Designing a minibinder against an oxidoreductase from Brevundimonas sp.

Target sequence: MDCYFCIVSLPAESVADLCVIDAADDADALRTVQQMALDWPVLASLSLYRGERPVAVLTGDLRRAA

Starting binder sequence: SYRIRIKELKKELEEAKSSSDRELLQAIINALEKLLKNIESLEAEIKTASSSQRRFLQRMIDNKEAAIEALIEMFDDIIAEDN

Predicted structure:
Amino acid sequence: MDCYFCIVSLPAESVADLCVIDAADDADALRTVQQMALDWPVLASLSLYRGERPVAVLTGDLRRAA
Amino acid sequence: SYRIRIKELKKELEEAKSSSDRELLQAIINALEKLLKNIESLEAEIKTASSSQRRFLQRMIDNKEAAIEALIEMFDDIIAEDN
Repeated sequence: MDCYFCIVSLPAESVADLCVIDAADDADALRTVQQMALDWPVLASLSLYRGERPVAVLTGDLRRAA
Repeated sequence: SYRIRIKELKKELEEAKSSSDRELLQAIINALEKLLKNIESLEAEIKTASSSQRRFLQRMIDNKEAAIEALIEMFDDIIAEDN
């Protein structure tokens, strides 16, 4: 398991949280972040990192796949 | 120790109360405290673990320590950029 971070931003450029994620790889971490997005009714972005390396930024309607 | 570093970062945040990045800096501190508590739990678990489980738990600890170091660097970079 590797350690990832996800920065949760709300509208109006507000950071709501920084979540620590244990995942096997980048794809597993991204899947976890997409699941987390379902818990946030209003969300501007989710920014996923492994250490200093940016992995992905999720924006827009993150709940549409549900 | 990481507890001492976290205490220092909290002081830096309190003294920089007008920072535009205050919310991110506070979120970093919250994550650091959570990571440290997770490491403390893993270290306790190692004491009763089998030798194969110890390697797995130690890798988890090492990865979380690397995460702490990356978050402290992010904090310091934000502070330096604000100055």

All structures and binding changes here reflect a model's prediction of each variant's interface, not measurements.

Trial 1. Problem: The starting binder is the first parent. What happens with A31->W + L35->W on its helix 2 and N63->Y on helix 3? Solution: Predicted binding is far weaker, and the parent stays. In the parent, A31 grazes target L18 and V20, L35 rests on V20, and N63 hydrogen bonds to target D2 and the M1 backbone. The variant cannot be placed reliably on the target. Three large rings may crowd the interface, though none can be blamed individually.

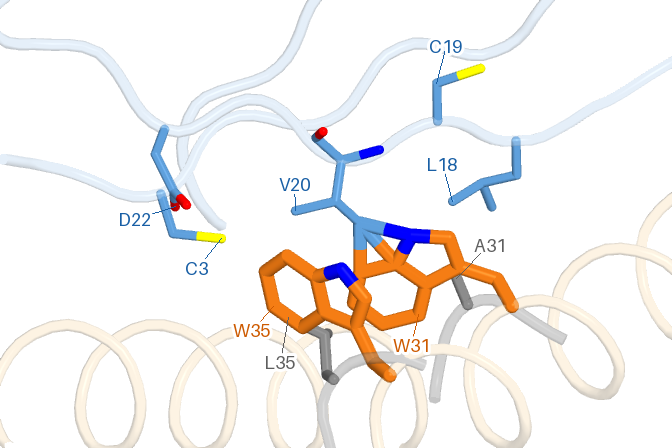
Binder A31->W + L35->W near target L18, V20 and D22, with old side chains gray, new ones orange and target residues blue. Throughout, dashed lines are the polar contacts of just the one model drawn; only those that persist from model to model count as bonds in the text.

Trial 2. Problem: How does the binder fare with L71->Q + E73->M, both on helix 3? Solution: It comes out far behind in the prediction, so neither is kept. Binder L71 lies against target F5 and L18, while binder E73 sits near the like charge of target E52. No dependable complex emerges for the variant. Methionine should remove that repulsion, but putting polar glutamine against two hydrophobic side chains may cost much more.

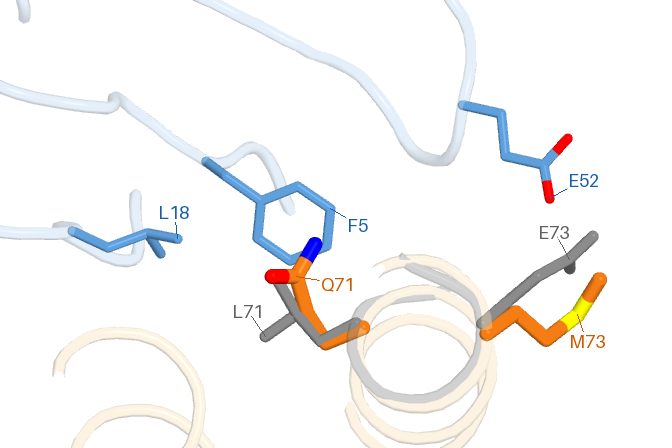
L71->Q + E73->M overlaid on the parent's pose, with target F5, L18 and E52.

Trial 3. Problem: What does K64->R on helix 3 do by itself? Solution: It is predicted to impair binding and is dropped. Arginine keeps the salt bridge that lysine makes with target D22, but neighboring binder N63 loses its hydrogen bond to target D2. The bulkier charged group may disturb the local fit even though the charge is preserved.

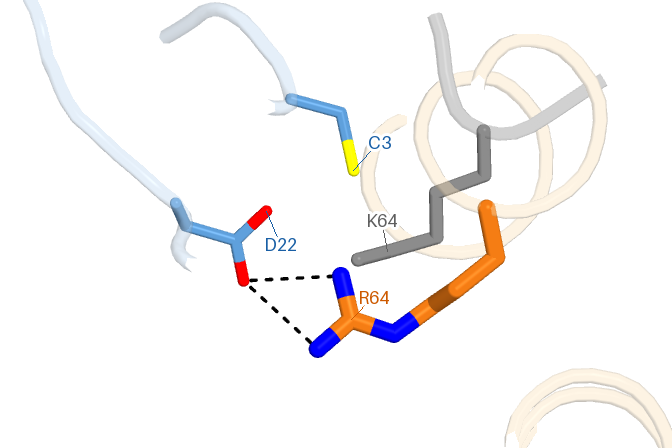
K64->R beside target C3 and D22.

Trial 4. Problem: How does the calculation treat L71->F on helix 3? Solution: It is strongly disfavored, and leucine stays. The parent's L71 fits against target F5 and L18, whereas the variant has no reliable binding position. Phenylalanine is also hydrophobic, so the result suggests that size and shape matter here as well.

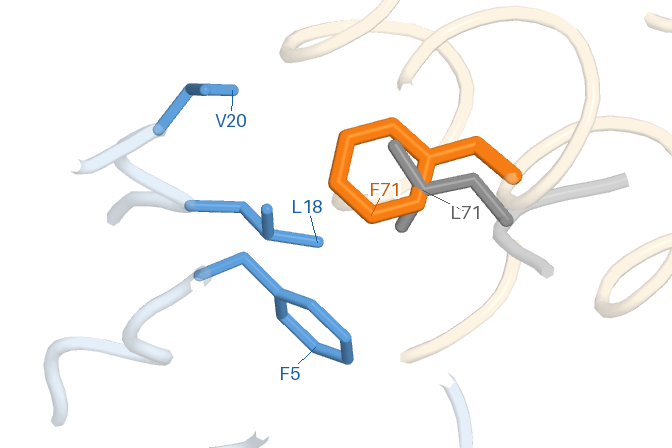
L71->F with target F5, L18 and V20.

Trial 5. Problem: What follows from A67->E + L71->I, a turn apart on helix 3? Solution: The pair underperforms badly in silico and is discarded. In the parent, A67 nestles against target C3 and F5, and binder L71 meets target F5 and L18. The variant's placement is too uncertain to read. Glutamate may force a charge into a tight nonpolar spot, and isoleucine branches closer to the backbone than leucine, so either could be responsible.

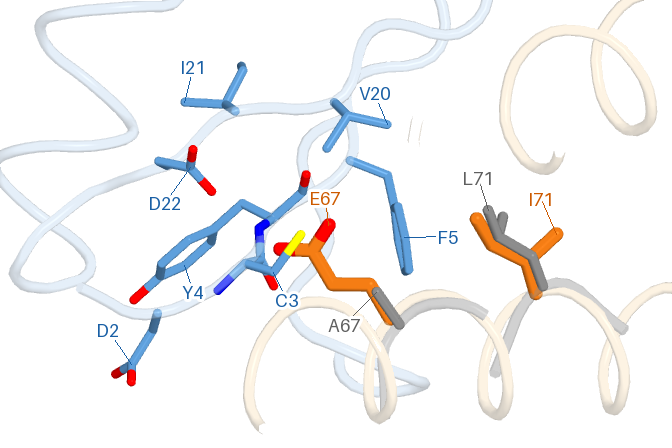
A67->E + L71->I overlaid on the parent's pose, near target C3, F5 and V20.

Trial 6. Problem: What is the effect of reversing a charge on helix 3 with E73->R? Solution: Predicted binding is stronger, and this variant becomes the parent. Glutamate holds a negative charge close to target E52. Arginine still lies against that residue and now forms a salt bridge with it, so turning repulsion into attraction is the likely source of the gain.

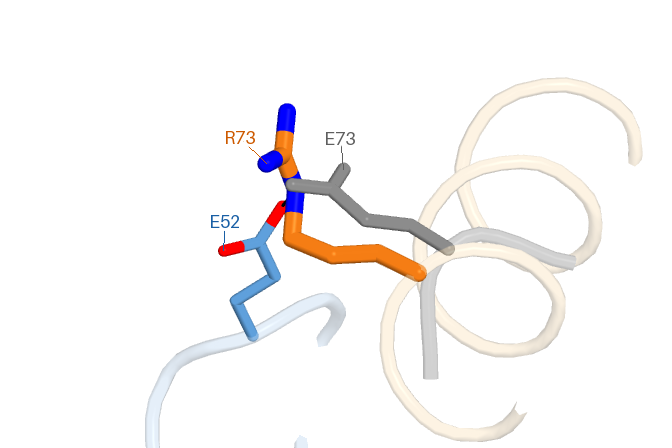
E73->R next to target E52.

Trial 7. Problem: How do E23->D + A27->G on helix 2 and L71->I on helix 3 compare with the new parent? Solution: They fall far behind in the prediction and are not retained. Binder E23 hydrogen bonds to target S14 and the V15 backbone, but the shorter aspartate holds no lasting contact. A27 brushes target V15, D17 and L18, while glycine brushes only L18 and may loosen the helix. I71 still meets target F5 and L18. Elsewhere, binder M74 gains target Y49, but binder L24 and N63 lose their packing against target I7 and D2, respectively. The loss cannot be assigned to one substitution.

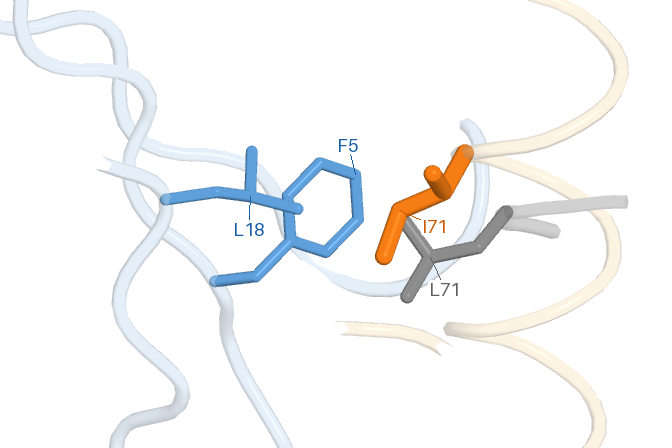
L71->I with target F5 and L18.

Trial 8. Problem: What comes of E23->R + L24->E on helix 2, together with K64->H on helix 3? Solution: The combination is predicted to impair binding severely, and the parent stands. There, E23 bonds to target S14 and V15, binder L24 covers target I7 and V15, and binder K64 touches target C3 and pairs with D22. The variant finds no convincing pose. A carboxylate facing the hydrophobic I7 and V15 is a plausible cause, although it is not tested alone.

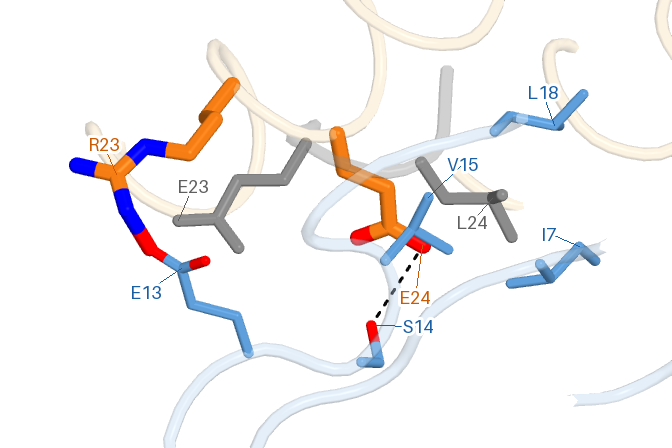
E23->R + L24->E near target I7, S14 and V15.

Trial 9. Problem: Where does N63->A + A67->W on helix 3 leave the design? Solution: Predicted binding is much weaker, so both are set aside. The parent's N63 hydrogen bonds to target M1 and D2, and its A67 sits against target C3. Alanine cannot make those side-chain bonds, and tryptophan probably needs more room than position 67 offers. With no trustworthy complex for the variant, both explanations remain inferences.

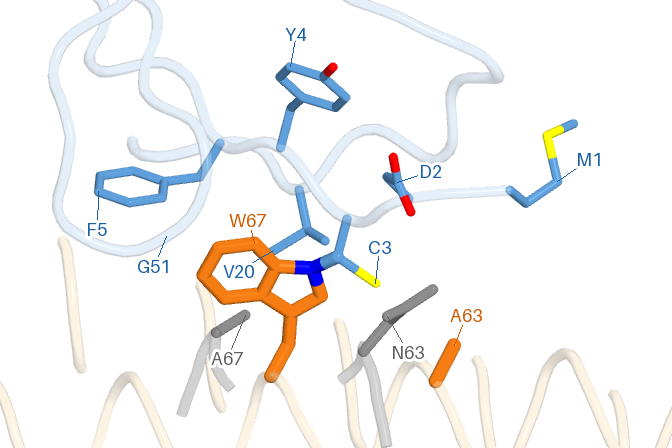
N63->A + A67->W near target M1, D2, C3 and F5.

Trial 10. Problem: What happens when E23->I on helix 2 accompanies R73->E on helix 3? Solution: The variant underperforms in silico and is not carried forward. Isoleucine trades the hydrogen bonds to target S14 and V15 for packing against A16. Binder A27 gains packing with target D17, while binder L24 loses target I7. At position 73, the salt bridge to target E52 reverts to a meeting of like charges, which trial 6 suggests accounts for at least part of the loss.

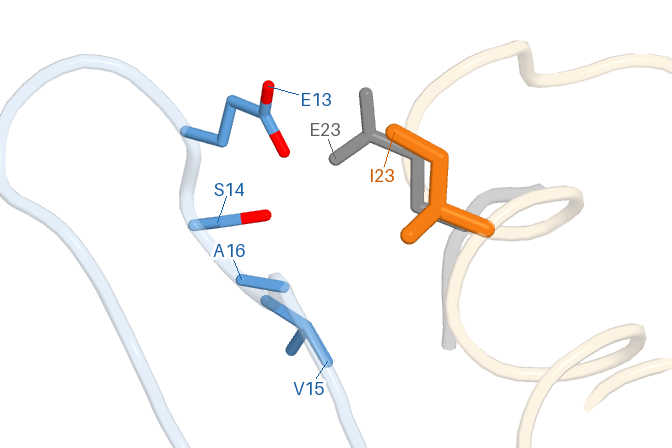
E23->I beside target S14, V15 and A16.

Trial 11. Problem: How does M74->F on helix 3 fare? Solution: The calculation heavily disfavors it, and methionine remains. M74 lies across target F5 and I7, whereas phenylalanine contacts target F5 and Y49. Binder E23 also loses its hydrogen bond to target S14. A flexible side chain may follow this hydrophobic surface more closely than a rigid ring can.

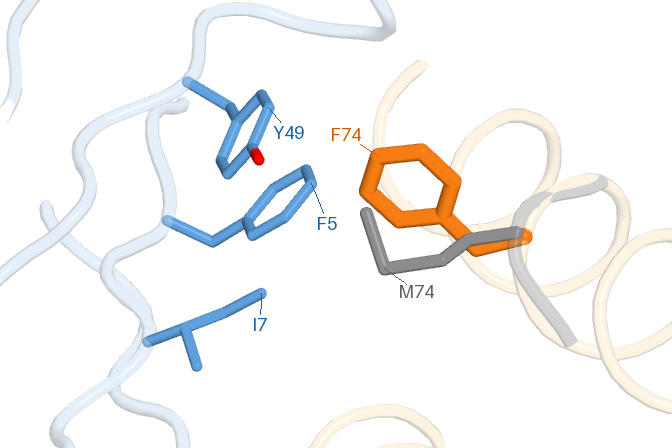
M74->F with target F5, I7 and Y49.

Trial 12. Problem: What results from A27->L + N63->S, on helices 2 and 3 respectively? Solution: The pair comes out ahead in the prediction and gives the next parent. Where alanine only skims target V15, D17 and L18, leucine settles against D17. Serine keeps contact with target D2 and replaces the hydrogen bonds to M1 and D2 with one to the backbone of target C3. Binder A70 gains target F5, although binder E23 loses its bond to target S14 and binder L24 leaves target I7. Fuller packing, the new backbone bond or both may explain the gain.

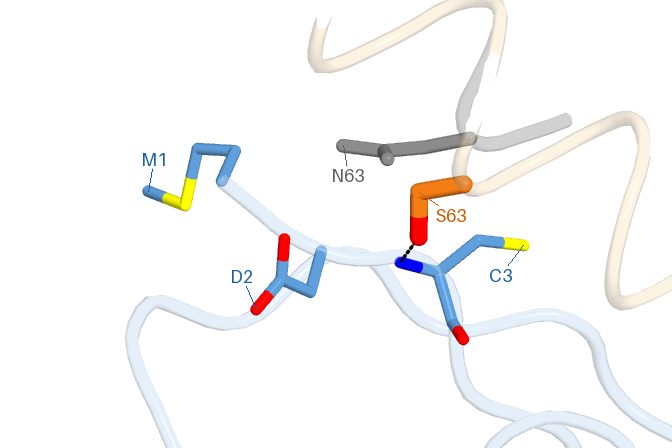
N63->S beside target M1, D2 and C3.

Trial 13. Problem: What do L24->F on helix 2 and M60->E + K64->H on helix 3 do together? Solution: They are predicted to improve binding, and all three enter the parent. L24 reaches only target V15, while phenylalanine spans I7 and V15. E60 lies against target M1, which methionine merely grazes. H64 stays on target C3 but gives up the salt bridge to D22. Binder K34 gains target V20, binder M74 gains target Y49, and binder A67 shifts from target C3 to F5. Broader hydrophobic contact may outweigh the lost charge pair, but the credit belongs to the set.

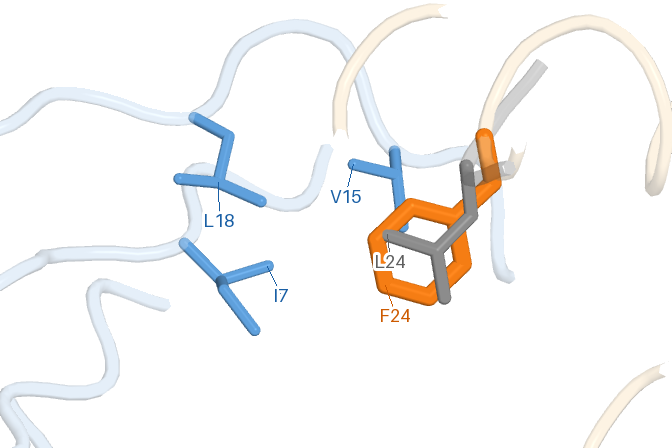
L24->F with target I7, V15 and L18.

Trial 14. Problem: What is the effect of D21->N in a binder loop? Solution: Predicted binding is essentially unchanged, and the parent is retained. Neither aspartate nor asparagine keeps a steady contact with the target, which probably explains why removing this charge matters so little.

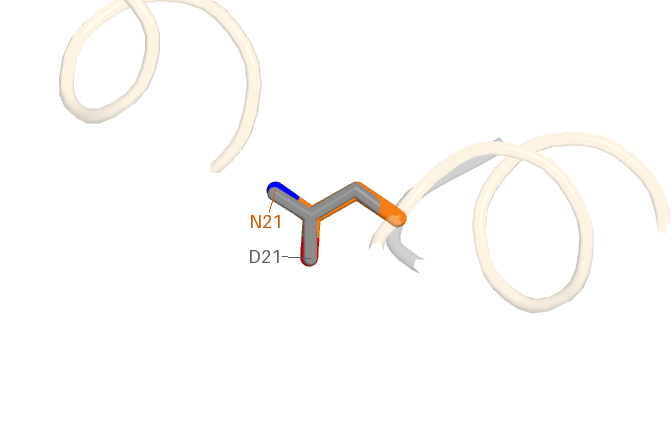
D21->N, with no target residue near enough to draw.

Trial 15. Problem: How does the design respond to S20->R + E23->I, in that loop and on helix 2? Solution: It outperforms the parent in silico and replaces it. Position 20 makes no persistent target contact before or after. E23 has none in this parent either, and isoleucine only lightly touches target V15, so the contacts do not explain the gain. Removing an acid and adding a base might suit the acidic target. Unlike in trial 10, E23->I here sacrifices no steady hydrogen bonds, and binder R73 is kept.

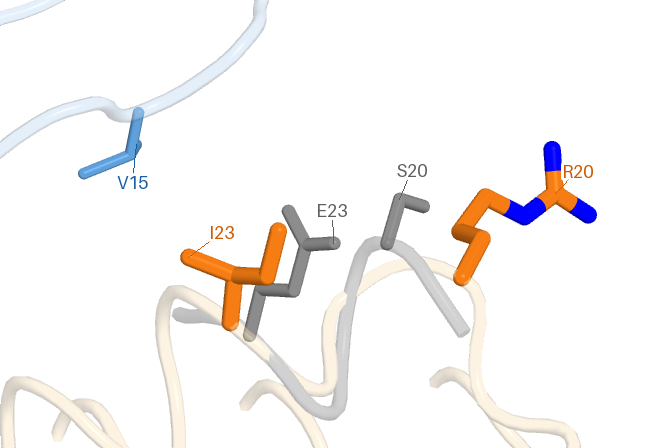
S20->R + E23->I with target V15.

Trial 16. Problem: What happens with I28->L + E60->D, on helices 2 and 3 respectively? Solution: Predicted binding weakens sharply, and neither is adopted. Both side chains at position 28 just brush target L18. E60 only grazes target M1 in this parent, and aspartate grazes M1, D2 and C3. These faint contacts explain little, but binder F24 loses its packing against target I7, which hints at a shift in the fit.

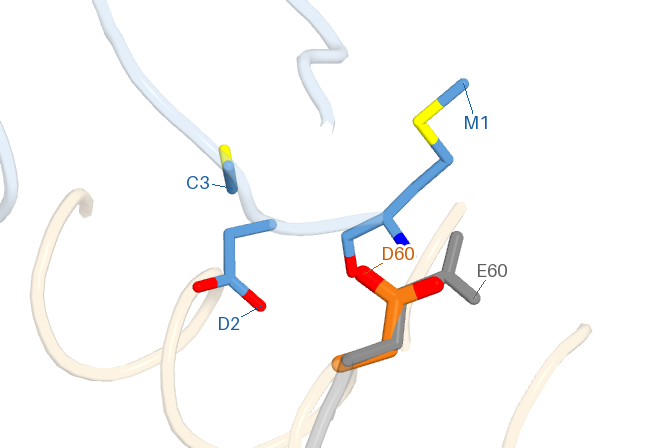
E60->D near target M1, D2 and C3.

Trial 17. Problem: What does L35->D on helix 2 do? Solution: It comes out far behind in the prediction, so leucine is kept. L35 rests against target V20, and with aspartate the binder has no dependable placement. A short, charged side chain probably both removes hydrophobic packing and is costly to bury against valine.

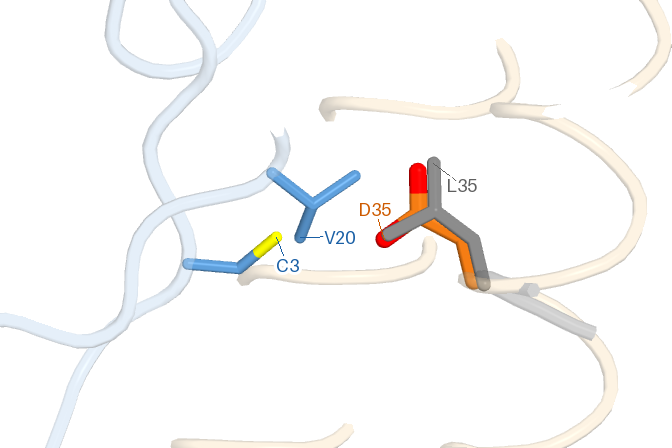
L35->D overlaid on the parent's pose, with target C3 and V20.

The best design overall comes from trial 15 and carries S20->R + E23->I + L24->F + A27->L + M60->E + N63->S + K64->H + E73->R. Its predicted binding is far stronger than that of the starting binder, and its interface is modelled with confidence.

Final binder sequence: SYRIRIKELKKELEEAKSSRDRIFLQLIINALEKLLKNIESLEAEIKTASSSQRRFLQREIDSHEAAIEALIRMFDDIIAEDN

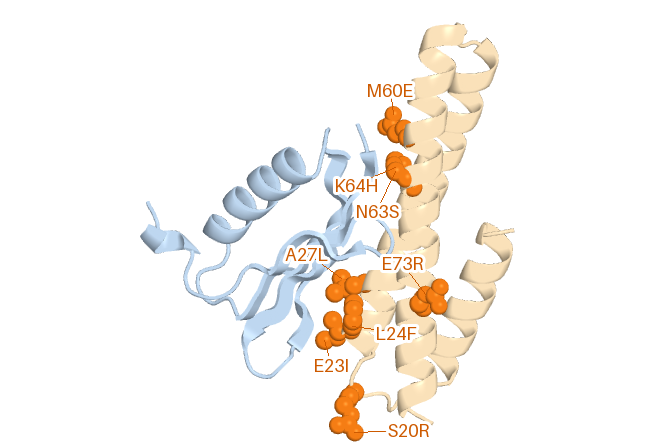
The whole final complex, with the target pale blue, the binder pale orange and side chains that differ from the start as orange spheres.

The predictions favor a binder that covers the hydrophobic face of the target's strands with two helices. On helix 3, A67, A70, L71 and M74 gather around target F5, with L71 also reaching target L18 and M74 reaching target I7 and Y49. The favored pattern is small side chains at 67 and 70, leucine at 71 and flexible methionine at 74, although position 70 is never varied. On helix 2, a large hydrophobic F24 spans target I7 and V15, binder L27 meets target D17, and binder K34 and L35 cover target V20.

Around this core, the calculation favors a positive side chain at binder position 73, opposite target E52. The final model also pairs binder R59 with target D2, though near the like charge of target R50, and places binder S63 and H64 against target C3, with the small polar serine bonding to its backbone. F24, L27, S63 and H64 all arrive in combinations, so their individual worth is uncertain.

The clearest things to avoid, according to the predictions, are phenylalanine at binder position 71 or 74, aspartate at 35, glutamate at 73 and arginine at 64. Combined substitutions also caution against bulk or charge at 67, an acid at 24, glutamine or isoleucine at 71, and tryptophans at 31 and 35.